Target, an HTH araC/xylS-type domain-containing protein from Bacillales: MGTTGVDIHLSSFSRHIQPFWHLFREGLDTYIIRLQAEGECEALIDGEMVPVMPGDLLLFRPGELYDLRIGEKESPLGFSADYYVMCTGDWVDEWWNKQVRAKKSRIAEDSKLHSIWQQLILEKRRIDGGSPEILEALFKALCLLLDRAIFEAPAASSSSLLQGLKIKNYVEEHATSPIRLEDVARHAGISVTRTVHLFKEQFGYSVMQYALQVRLAMALRLMDNSNYTLERIAEETGFGSYTYFHRVFRERYGVAPGVYRRRS

Starting design, a 79-residue minibinder: MRERIADINERLWKSAGNIGSAEFSDAARDLLALAQSITDPDDLRFLDHNFNHALDAHGIEPPSHPDVRALADYLEAQR

Structure prediction before any mutation:
């Protein structure tokens, strides 16, 4: 028994044609991995009840409040079908901690994913409770296919790494003009609030801090490779004024731009 | 009402791994008592559906536990 890295408590394909409320107010005892297959529901994500639509994958860890509702205000039809797994163990702990995954992700339809999940369900429902080794193998395969669906080819363009790179590329391409967060967010396909948080988490600095770094790098190249005055360099690189350029440059490099240029 | 049903179901879900426990028996008995107090047929159908989903999820059949059987019999009689 203790020879496996995961204990599958439950796994099923559920259909609900009536109102349903699955609540763990005092916190989950297990992980829950849940894929919405048909219809809709709503679930508590980061303090808000949000709609859950077909293709939405939900990931929760032990200790989290879990509140999932079917046939409530946000999902009035009272119809929902889902795949789920409730599990514990060292392997799933390790899987969970190895990468940051959103609590809700949109994933593409994948017949291999559905097939593996169905085999897990069938094995778990055997009268003898299933082979721990077979359950573990199927669960590990499921998790690896889920990671593929989340990270490699997102149909919803919901990969946070891809979104962060879109933001970074947009800033690099537009640094010589005023950068508006609304435009950056539109390019990345997410809200302004999400843009700010996502970029800071991924790269460790703000979108505007990065824009200034790109502008300074461009200014250094012009200082080395042109006869432009420092005033013209400030204009060409998007600072808008020499006074602002001078201040940002001095803060970054510790010396005034003119001093820096003479030394190089 | 529905919040009360959900809270008792949480107790049922968390104890279903050991149906011989006092925690499981207490949850099943509390759910029966609550079901008997319900006058709104929509709330009773809600309880019925959520209870049967918990049983199905855990592979629990009513004959396997007297308190589960008592609730199942009550709900059948109301249909």
């Amino acid at each position: 028994m203790g020879t496996t890295g995961v204990d599958i408590h439950l796994s099923s394909f559920s259909r609900h044609i009536q109102p349903f409320w699955h609540l763990f107010r005092e916190g989950l005892d297990t992980y829950i991995i849940r894929l919405q297959a048909e219809g809709e529901c709503e679930a508590l994500i980061d303090g808000e009840m949000v709609p859950v639509m077909p293709g939405d994958l939900l990931l929760f860890r032990p200790g989290e409040l879990y509140d999932l509702r079917i046939g409530e205000k946000e999902s009035p039809l009272g119809f929902s079908a889902d795949y789920y797994v409730m599990c514990t163990g060292d392997w799933v702990d390790e899987w969970w901690n190895k990468q940051v995954r959103a609590k809700k992700s949109r994933i593409a339809e994948d017949s291999k994913l559905h097939s593996i999940w169905q085999q897990l369900i069938l094995e778990k429902r055997r009268i003898d409770g299933g082979s721990p080794e077979i359950l573990e193998a199927l669960f590990k395969a499921l998790c690896l296919l889920l990671d593929r669906a989340i990270f490699e080819a997102p149909a919803a363009s919901s990969s946070s790494l891809l979104q962060g790179l879109k933001i970074k590329n947009y800033v690099e391409e537009h640094a010589t003009s005023p950068i508006r967060l609304e435009d950056v967010a539109r390019h990345a396909g997410i809200s302004v609030t999400r843009t700010v948080h996502l970029f800071k988490e991924q790269f460790g600095y703000s979108v505007m801090q990065y824009a200034l770094q790109v502008r300074l790098a461009m200014a250094l190249r012009l200082m080395d490779n042109s006869n432009y005055t420092l005033e013209r360099i400030a204009e060409e690189t998007g600072f808008g004024s020499y006074t602002y350029f001078h201040r940002v440059f001095r803060e970054r490099y510790g010396v005034a731009p003119g001093v820096y240029r003479r030394r190089s | 009402m529905r919040e009360r049903i959900a809270d008792i179901n949480e107790r049922l879900w968390k104890s279903a791994g050991n149906i011989g426990s006092a925690e499981f028996s207490d949850a099943a008995r509390d759910l029966l008592a609550l079901a008997q107090s319900i006058t709104d047929p929509d709330d009773l159908r809600f309880l019925d559906h959520n209870f049967n989903h918990a049983l199905d999820a855990h592979g629990i059949e009513p004959p396997s536990h007297p308190d589960v059987r008592a609730l199942a019999d009550y709900l059948e009689a109301q249909r």

The site centers on the target's stretch from His16 to Asp29. The binder's first helix lies along target Trp21 through Asp29, with binder Trp13 nestled among target Leu10, His22, Phe24 and Met86. Its third helix covers target His16 and Gln18 through Trp21. All structures and binding effects here come from calculation rather than experiment. Each trial mutates the baseline, the best design so far.

## Trial 1: positions 49 and 50

The first variant has leucine in place of His49 and phenylalanine in place of Asn50, and the predicted verdict is strongly destabilizing for binding. In the baseline, both flank target Phe20, with His49 hydrogen-bonding to target His16 and Asn50 to the backbone of target Trp21. Neither new side chain can form such bonds, a possible reason why the variant cannot be reliably placed.

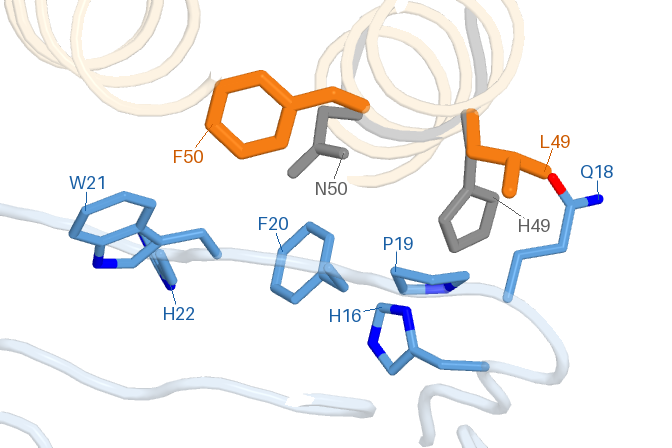
Leucine in place of His49 and phenylalanine in place of Asn50, overlaid on the earlier pose near target His16, Phe20 and Trp21, with old side chains gray, new ones orange and target residues blue. Here and below, any dashes link polar atoms that lie close in one sampled model; the discussion ignores those that don't recur across predictions.

## Trial 2: position 59

Swap in glutamine in place of Gly59 and the design becomes a stronger predicted binder. This loop glycine has no lasting target contact, whereas glutamine rests against target Arg125. Binder Asp56 also gains a salt bridge and a backbone hydrogen bond to that arginine, suggesting that the mutation helps secure an additional patch. The variant becomes the baseline.

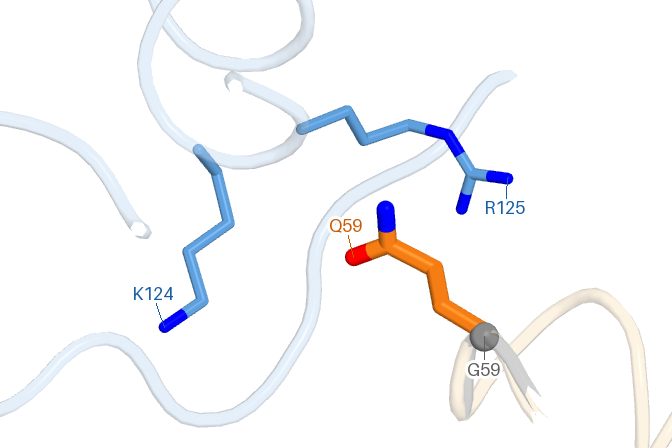
Glutamine in place of Gly59 beside target Lys124 and Arg125, with the old binder overlaid on the new pose.

## Trial 3: position 53

For leucine in place of His53, the predicted call is reduced binding. Both side chains lie against target His16 and Phe20, and binder Glu3 even gains a salt bridge with target Arg69, so the contacts do not explain the decline. A flat, polar ring may simply fit these aromatic neighbors better.

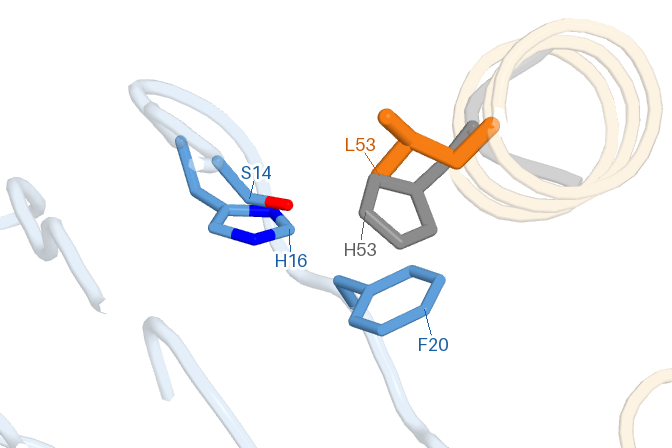
Leucine in place of His53, with target Ser14, His16 and Phe20.

## Trial 4: position 45

Asparagine in place of Arg45 is neutral for computed binding. The arginine, on the third helix, forms a salt bridge with target Asp224 and touches target Gln18, Tyr260 and Ser264. The shorter asparagine keeps none of these contacts, which implies that they contribute little. The baseline retains arginine.

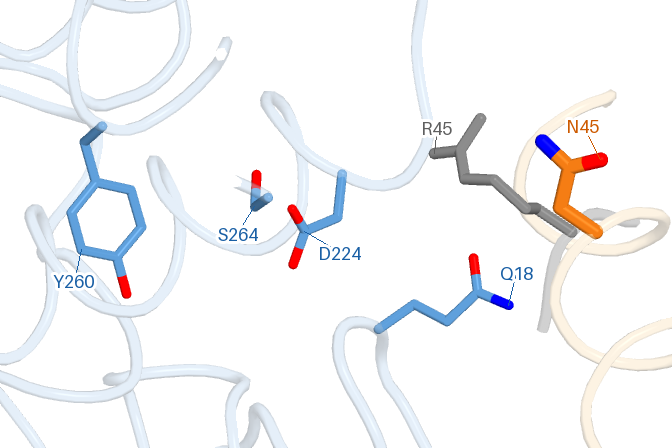
Asparagine in place of Arg45, with target Gln18, Asp224, Tyr260 and Ser264.

## Trial 5: position 2

The variant with aspartate in place of Arg2 is predicted to perform on par with the baseline and is not kept. Arginine leans on target Trp21, which aspartate only grazes. Binder Met1 meanwhile settles against target Pro19, Trp21 and Arg69, perhaps compensating.

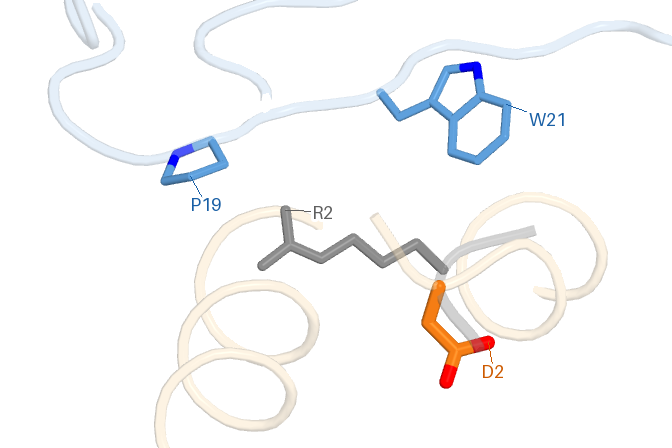
Aspartate in place of Arg2, with target Pro19 and Trp21.

## Trial 6: positions 14, 45, 49 and 59

Assessed here are tyrosine in place of Lys14, methionine in place of Arg45, arginine in place of His49 and alanine in place of Gln59, and modelled binding is far weaker than the baseline's. No trustworthy pose emerges. Lysine's salt bridge to target Asp29 and hydrogen bond to the Gly27 backbone are at stake, along with the contacts at target His16 and Arg125, but no single mutation can be blamed.

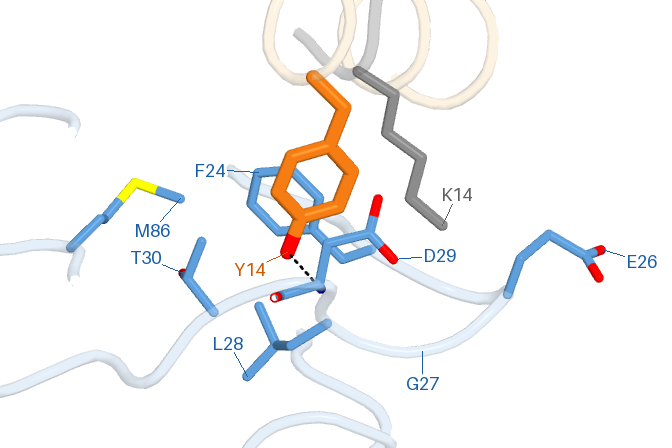
Tyrosine in place of Lys14, near target Phe24, Gly27 and Asp29.

## Trial 7: positions 17 and 46

With arginine in place of Gly17 and leucine in place of Phe46, the predicted verdict is stabilizing for binding. Where the loop glycine offers no stable contact, arginine forms a salt bridge with target Asp7 and both lies against and hydrogen-bonds to target His9. Leucine keeps target Phe20 but gives up Pro19 and Trp21, and binder Asn50 loses its backbone partner. The arginine is the likelier source of the gain, though it is not tested alone. Both mutations enter the baseline.

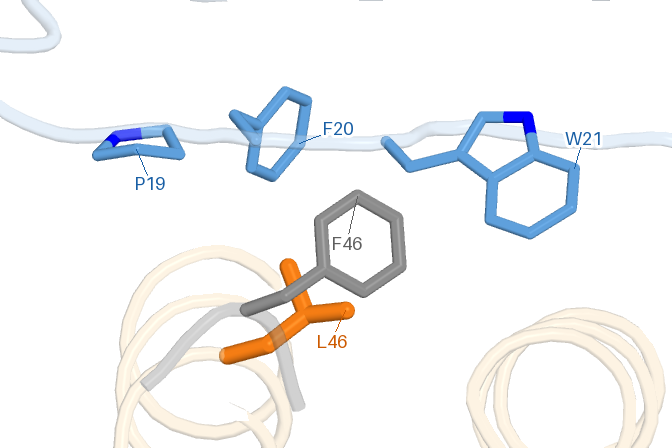
Leucine in place of Phe46, with target Pro19, Phe20 and Trp21.

## Trial 8: position 10

Put lysine in place of Glu10 and the result is a weaker predicted binder. Glutamate hydrogen-bonds to the backbone of target Arg25 and Glu26. Lysine trades these bonds for a salt bridge with Glu26, and binder Lys14 loses its bond to target Gly27. Despite small gains along the third helix, the exchange is unfavorable, probably because the target loop presents backbone amides that need an acceptor.

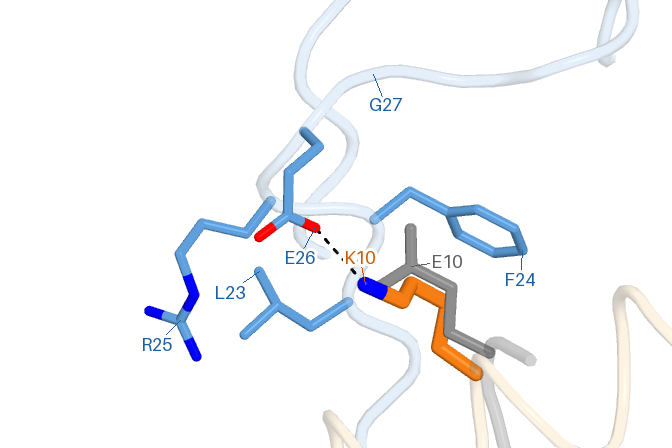
Lysine in place of Glu10, beside target Phe24, Arg25, Glu26 and Gly27.

## Trial 9: positions 7 and 58

For leucine in place of Asp7 and phenylalanine in place of His58, the predicted call is no real change. The binder's salt bridge to target Arg25 gives way to nonpolar contact with the same residue, while phenylalanine meets target Leu10 as histidine does. Binder Leu46 also reaches target Pro19. The baseline stands.

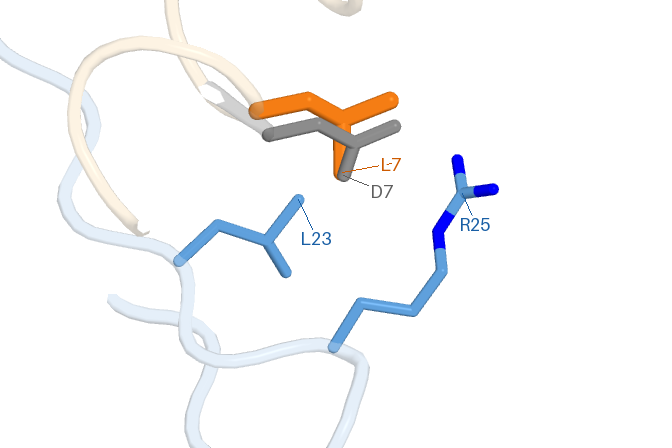
Leucine in place of binder Asp7, with target Leu23 and Arg25.

## Trial 10: position 58

Phenylalanine in place of His58, now alone, is neutral for computed binding and is not adopted. Either ring sits against target Leu10. Read with the preceding trial, this suggests that the salt bridge from binder Asp7 is also replaceable.

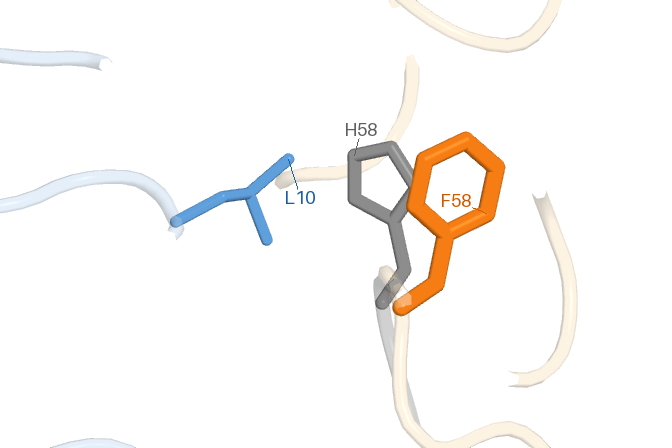
Phenylalanine in place of His58, with target Leu10.

## Trial 11: positions 10, 17, 50 and 53

The variant with glutamine in place of Glu10, asparagine in place of Arg17, glutamine in place of Asn50 and lysine in place of His53 is predicted to perform far worse than the baseline. Its position on the target is uncertain. The mutations remove the charges facing the target's Arg25 backbone and Asp7, and alter side chains around target Phe20, including a histidine that now hydrogen-bonds to target Ser14. Their separate costs are unknown.

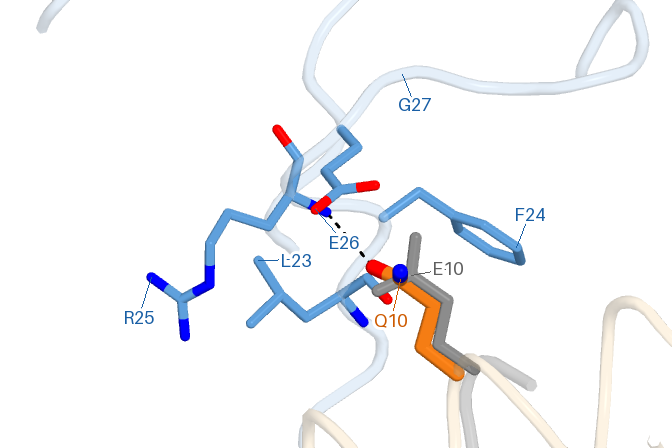
Glutamine in place of Glu10, near target Phe24, Arg25 and Glu26.

## Trial 12: positions 6, 10, 17 and 56

Under assessment are phenylalanine in place of Ala6, lysine in place of Glu10, valine in place of Arg17 and leucine in place of Asp56, and modelled binding is much weaker, with no dependable pose. The lysine is already unfavorable alone. Valine and leucine cannot keep the salt bridges to target Asp7 and Arg125, and phenylalanine may crowd the space alanine occupies against target Trp21 and Leu23.

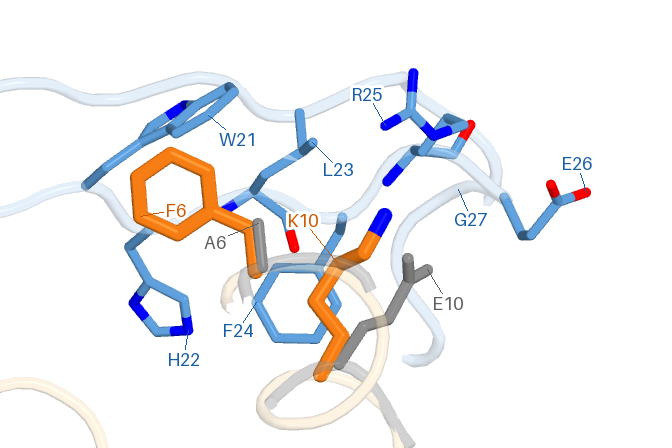
Lysine in place of Glu10 and phenylalanine in place of Ala6, overlaid on the earlier pose along target Trp21 through Gly27.

## Trial 13: positions 10, 17, 45 and 59

For lysine in place of Glu10, isoleucine in place of Arg17, glutamine in place of Arg45 and glutamate in place of Gln59, the predicted verdict is severely destabilizing. The complex is not convincingly modelled. Arg45 by now only brushes target Gln18, so likelier causes are the repeated changes at positions 10 and 17, or disturbance of Gln59, which hydrogen-bonds to the backbone of target Arg125.

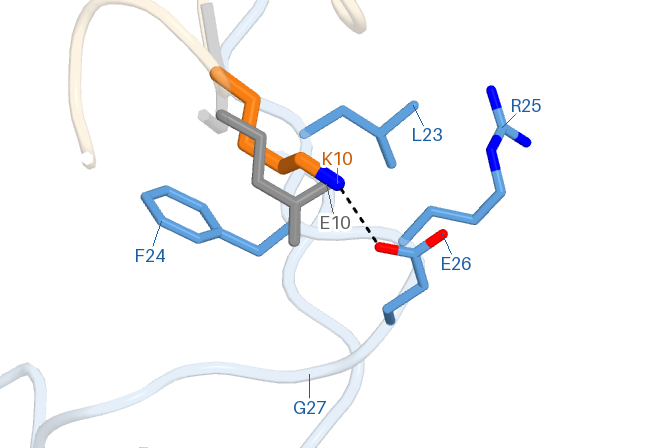
Lysine in place of Glu10, near target Phe24, Arg25 and Glu26.

## Trial 14: positions 49 and 64

Introduce tyrosine in place of His49 and glutamate in place of Ser64, and predicted binding stays about level. Tyrosine preserves the hydrogen bond to target His16 and the contacts with Gln18 and Phe20, and also rests against His16. Binder Leu46, however, slips off Phe20, possibly offsetting this. Position 64 makes no persistent contact either way, and the baseline is unchanged.

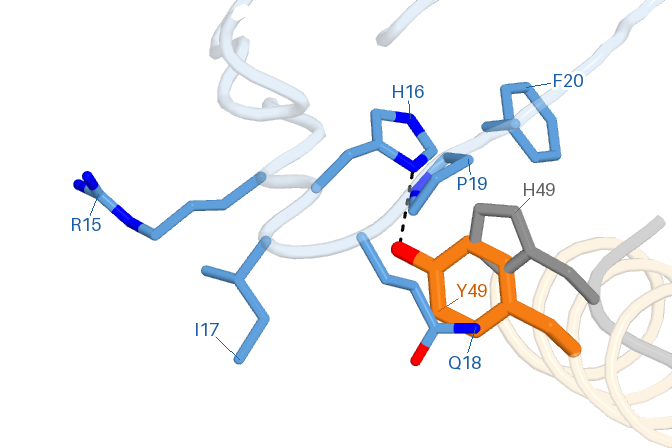
Tyrosine in place of His49, with target His16, Gln18 and Phe20.

## Trial 15: positions 13 and 58

With tyrosine in place of Trp13 and methionine in place of His58, the predicted call is reduced binding. Tyrosine still meets target Leu10, His22 and Phe24 but falls short of Met86, and methionine scarcely reaches Leu10. Looser filling of this largely hydrophobic patch plausibly outweighs the contacts that binder Leu46 and Asn50 gain with target Pro19 and Trp21.

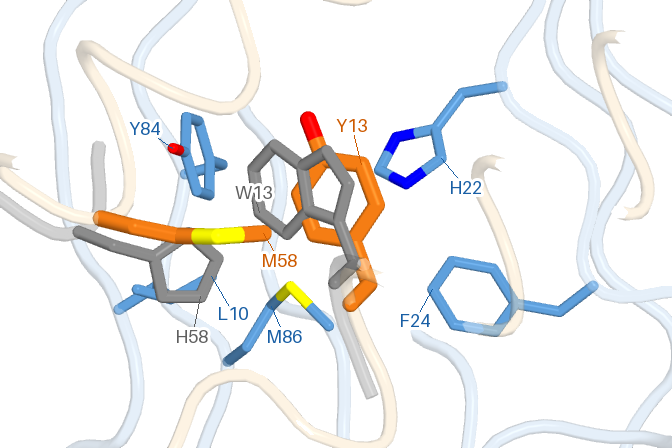
Tyrosine in place of Trp13 and methionine in place of His58, with target Leu10, His22, Phe24 and Met86.

## Trial 16: positions 46, 49, 58 and 69

Together, phenylalanine in place of Leu46, tyrosine in place of His49, phenylalanine in place of His58 and glutamine in place of binder Arg69 help computed binding. The restored Phe46 spans target Pro19, Phe20 and Trp21, Tyr49 adds contact with target His16, and binder Asn50 hydrogen-bonds to the backbone of Pro19 and Trp21. Phe58 stays against target Leu10, position 69 remains out of contact, and binder Lys14 loses its salt bridge with target Asp29. Fuller aromatic coverage around Phe20 may explain the improvement, although no mutation is isolated as its cause. All four are carried forward.

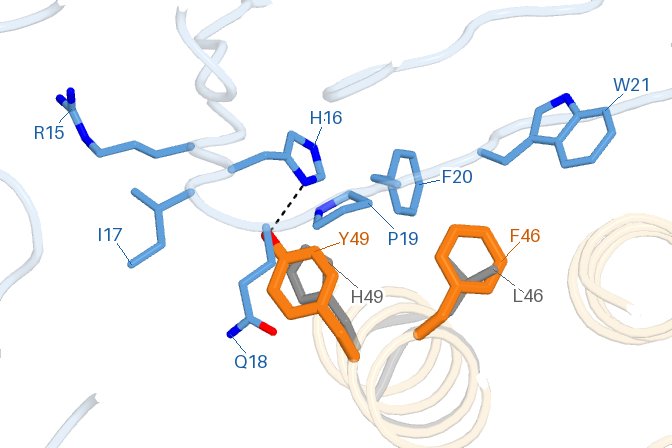
Tyrosine in place of His49 and phenylalanine in place of Leu46, with target His16, Gln18, Pro19, Phe20 and Trp21.

## Trial 17: positions 13, 17, 56 and 57

The variant with serine in place of Trp13, tyrosine in place of Arg17, tyrosine in place of Asp56 and histidine in place of Ala57 is predicted to perform far worse than the baseline. Ser13 and Tyr17 lose their hold on the target. Tyr56 touches target Arg125 without aspartate's polar bonds, and binder Gln59 loses its hydrogen bond there. His57 gains a hydrogen bond to target Tyr84 and binder Lys14 recovers its salt bridge, apparently too little to compensate.

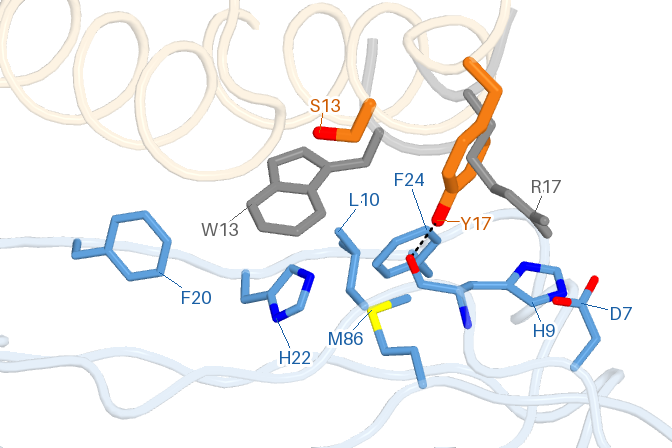
Serine in place of Trp13 and tyrosine in place of Arg17, with target Asp7, His9, Leu10, His22, Phe24 and Met86.

## The resulting design

The best design overall comes from trial 16: MRERIADINERLWKSARNIGSAEFSDAARDLLALAQSITDPDDLRFLDYNFNHALDAFQIEPPSHPDVQALADYLEAQR

It differs from the start by Arg17, Tyr49, Phe58, Gln59 and Gln69. Its predicted binding is far better, and its interface is modelled with confidence.

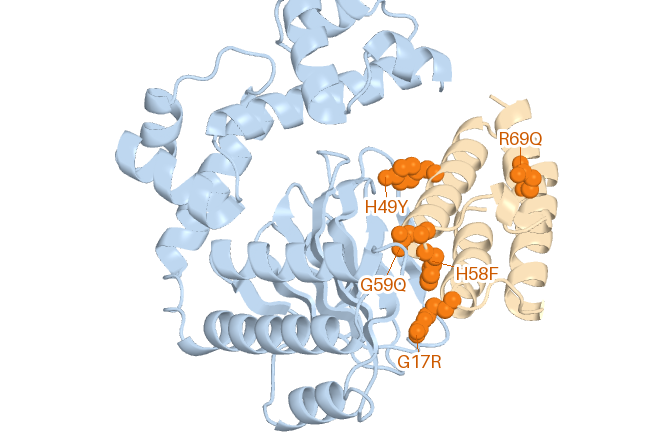
The whole final complex, with the target pale blue, the binder pale orange and side chains that differ from the start as orange spheres.

The predictions favor a binder that combines aromatic coverage with well-placed polar groups. Tryptophan at binder position 13 fills the patch formed by target Leu10, His22, Phe24 and Met86, with a ring at 58 alongside. Around target Phe20, the preferred arrangement is phenylalanine at 46, a hydrogen-bonding ring at 49, asparagine at 50 and histidine at 53. Glutamate at 10 engages the backbone of target Arg25 and Glu26, arginine at 17 reaches target Asp7 and His9, and aspartate at 56 with glutamine at 59 holds target Arg125. Binder positions 2, 7 and 45 appear more tolerant.

The predictions disfavor lysine at 10 and leucine at 53. With less certainty, since these changes come only in combinations, they also argue against shrinking Trp13, removing Arg17, enlarging Ala6 or making positions 49 and 50 nonpolar.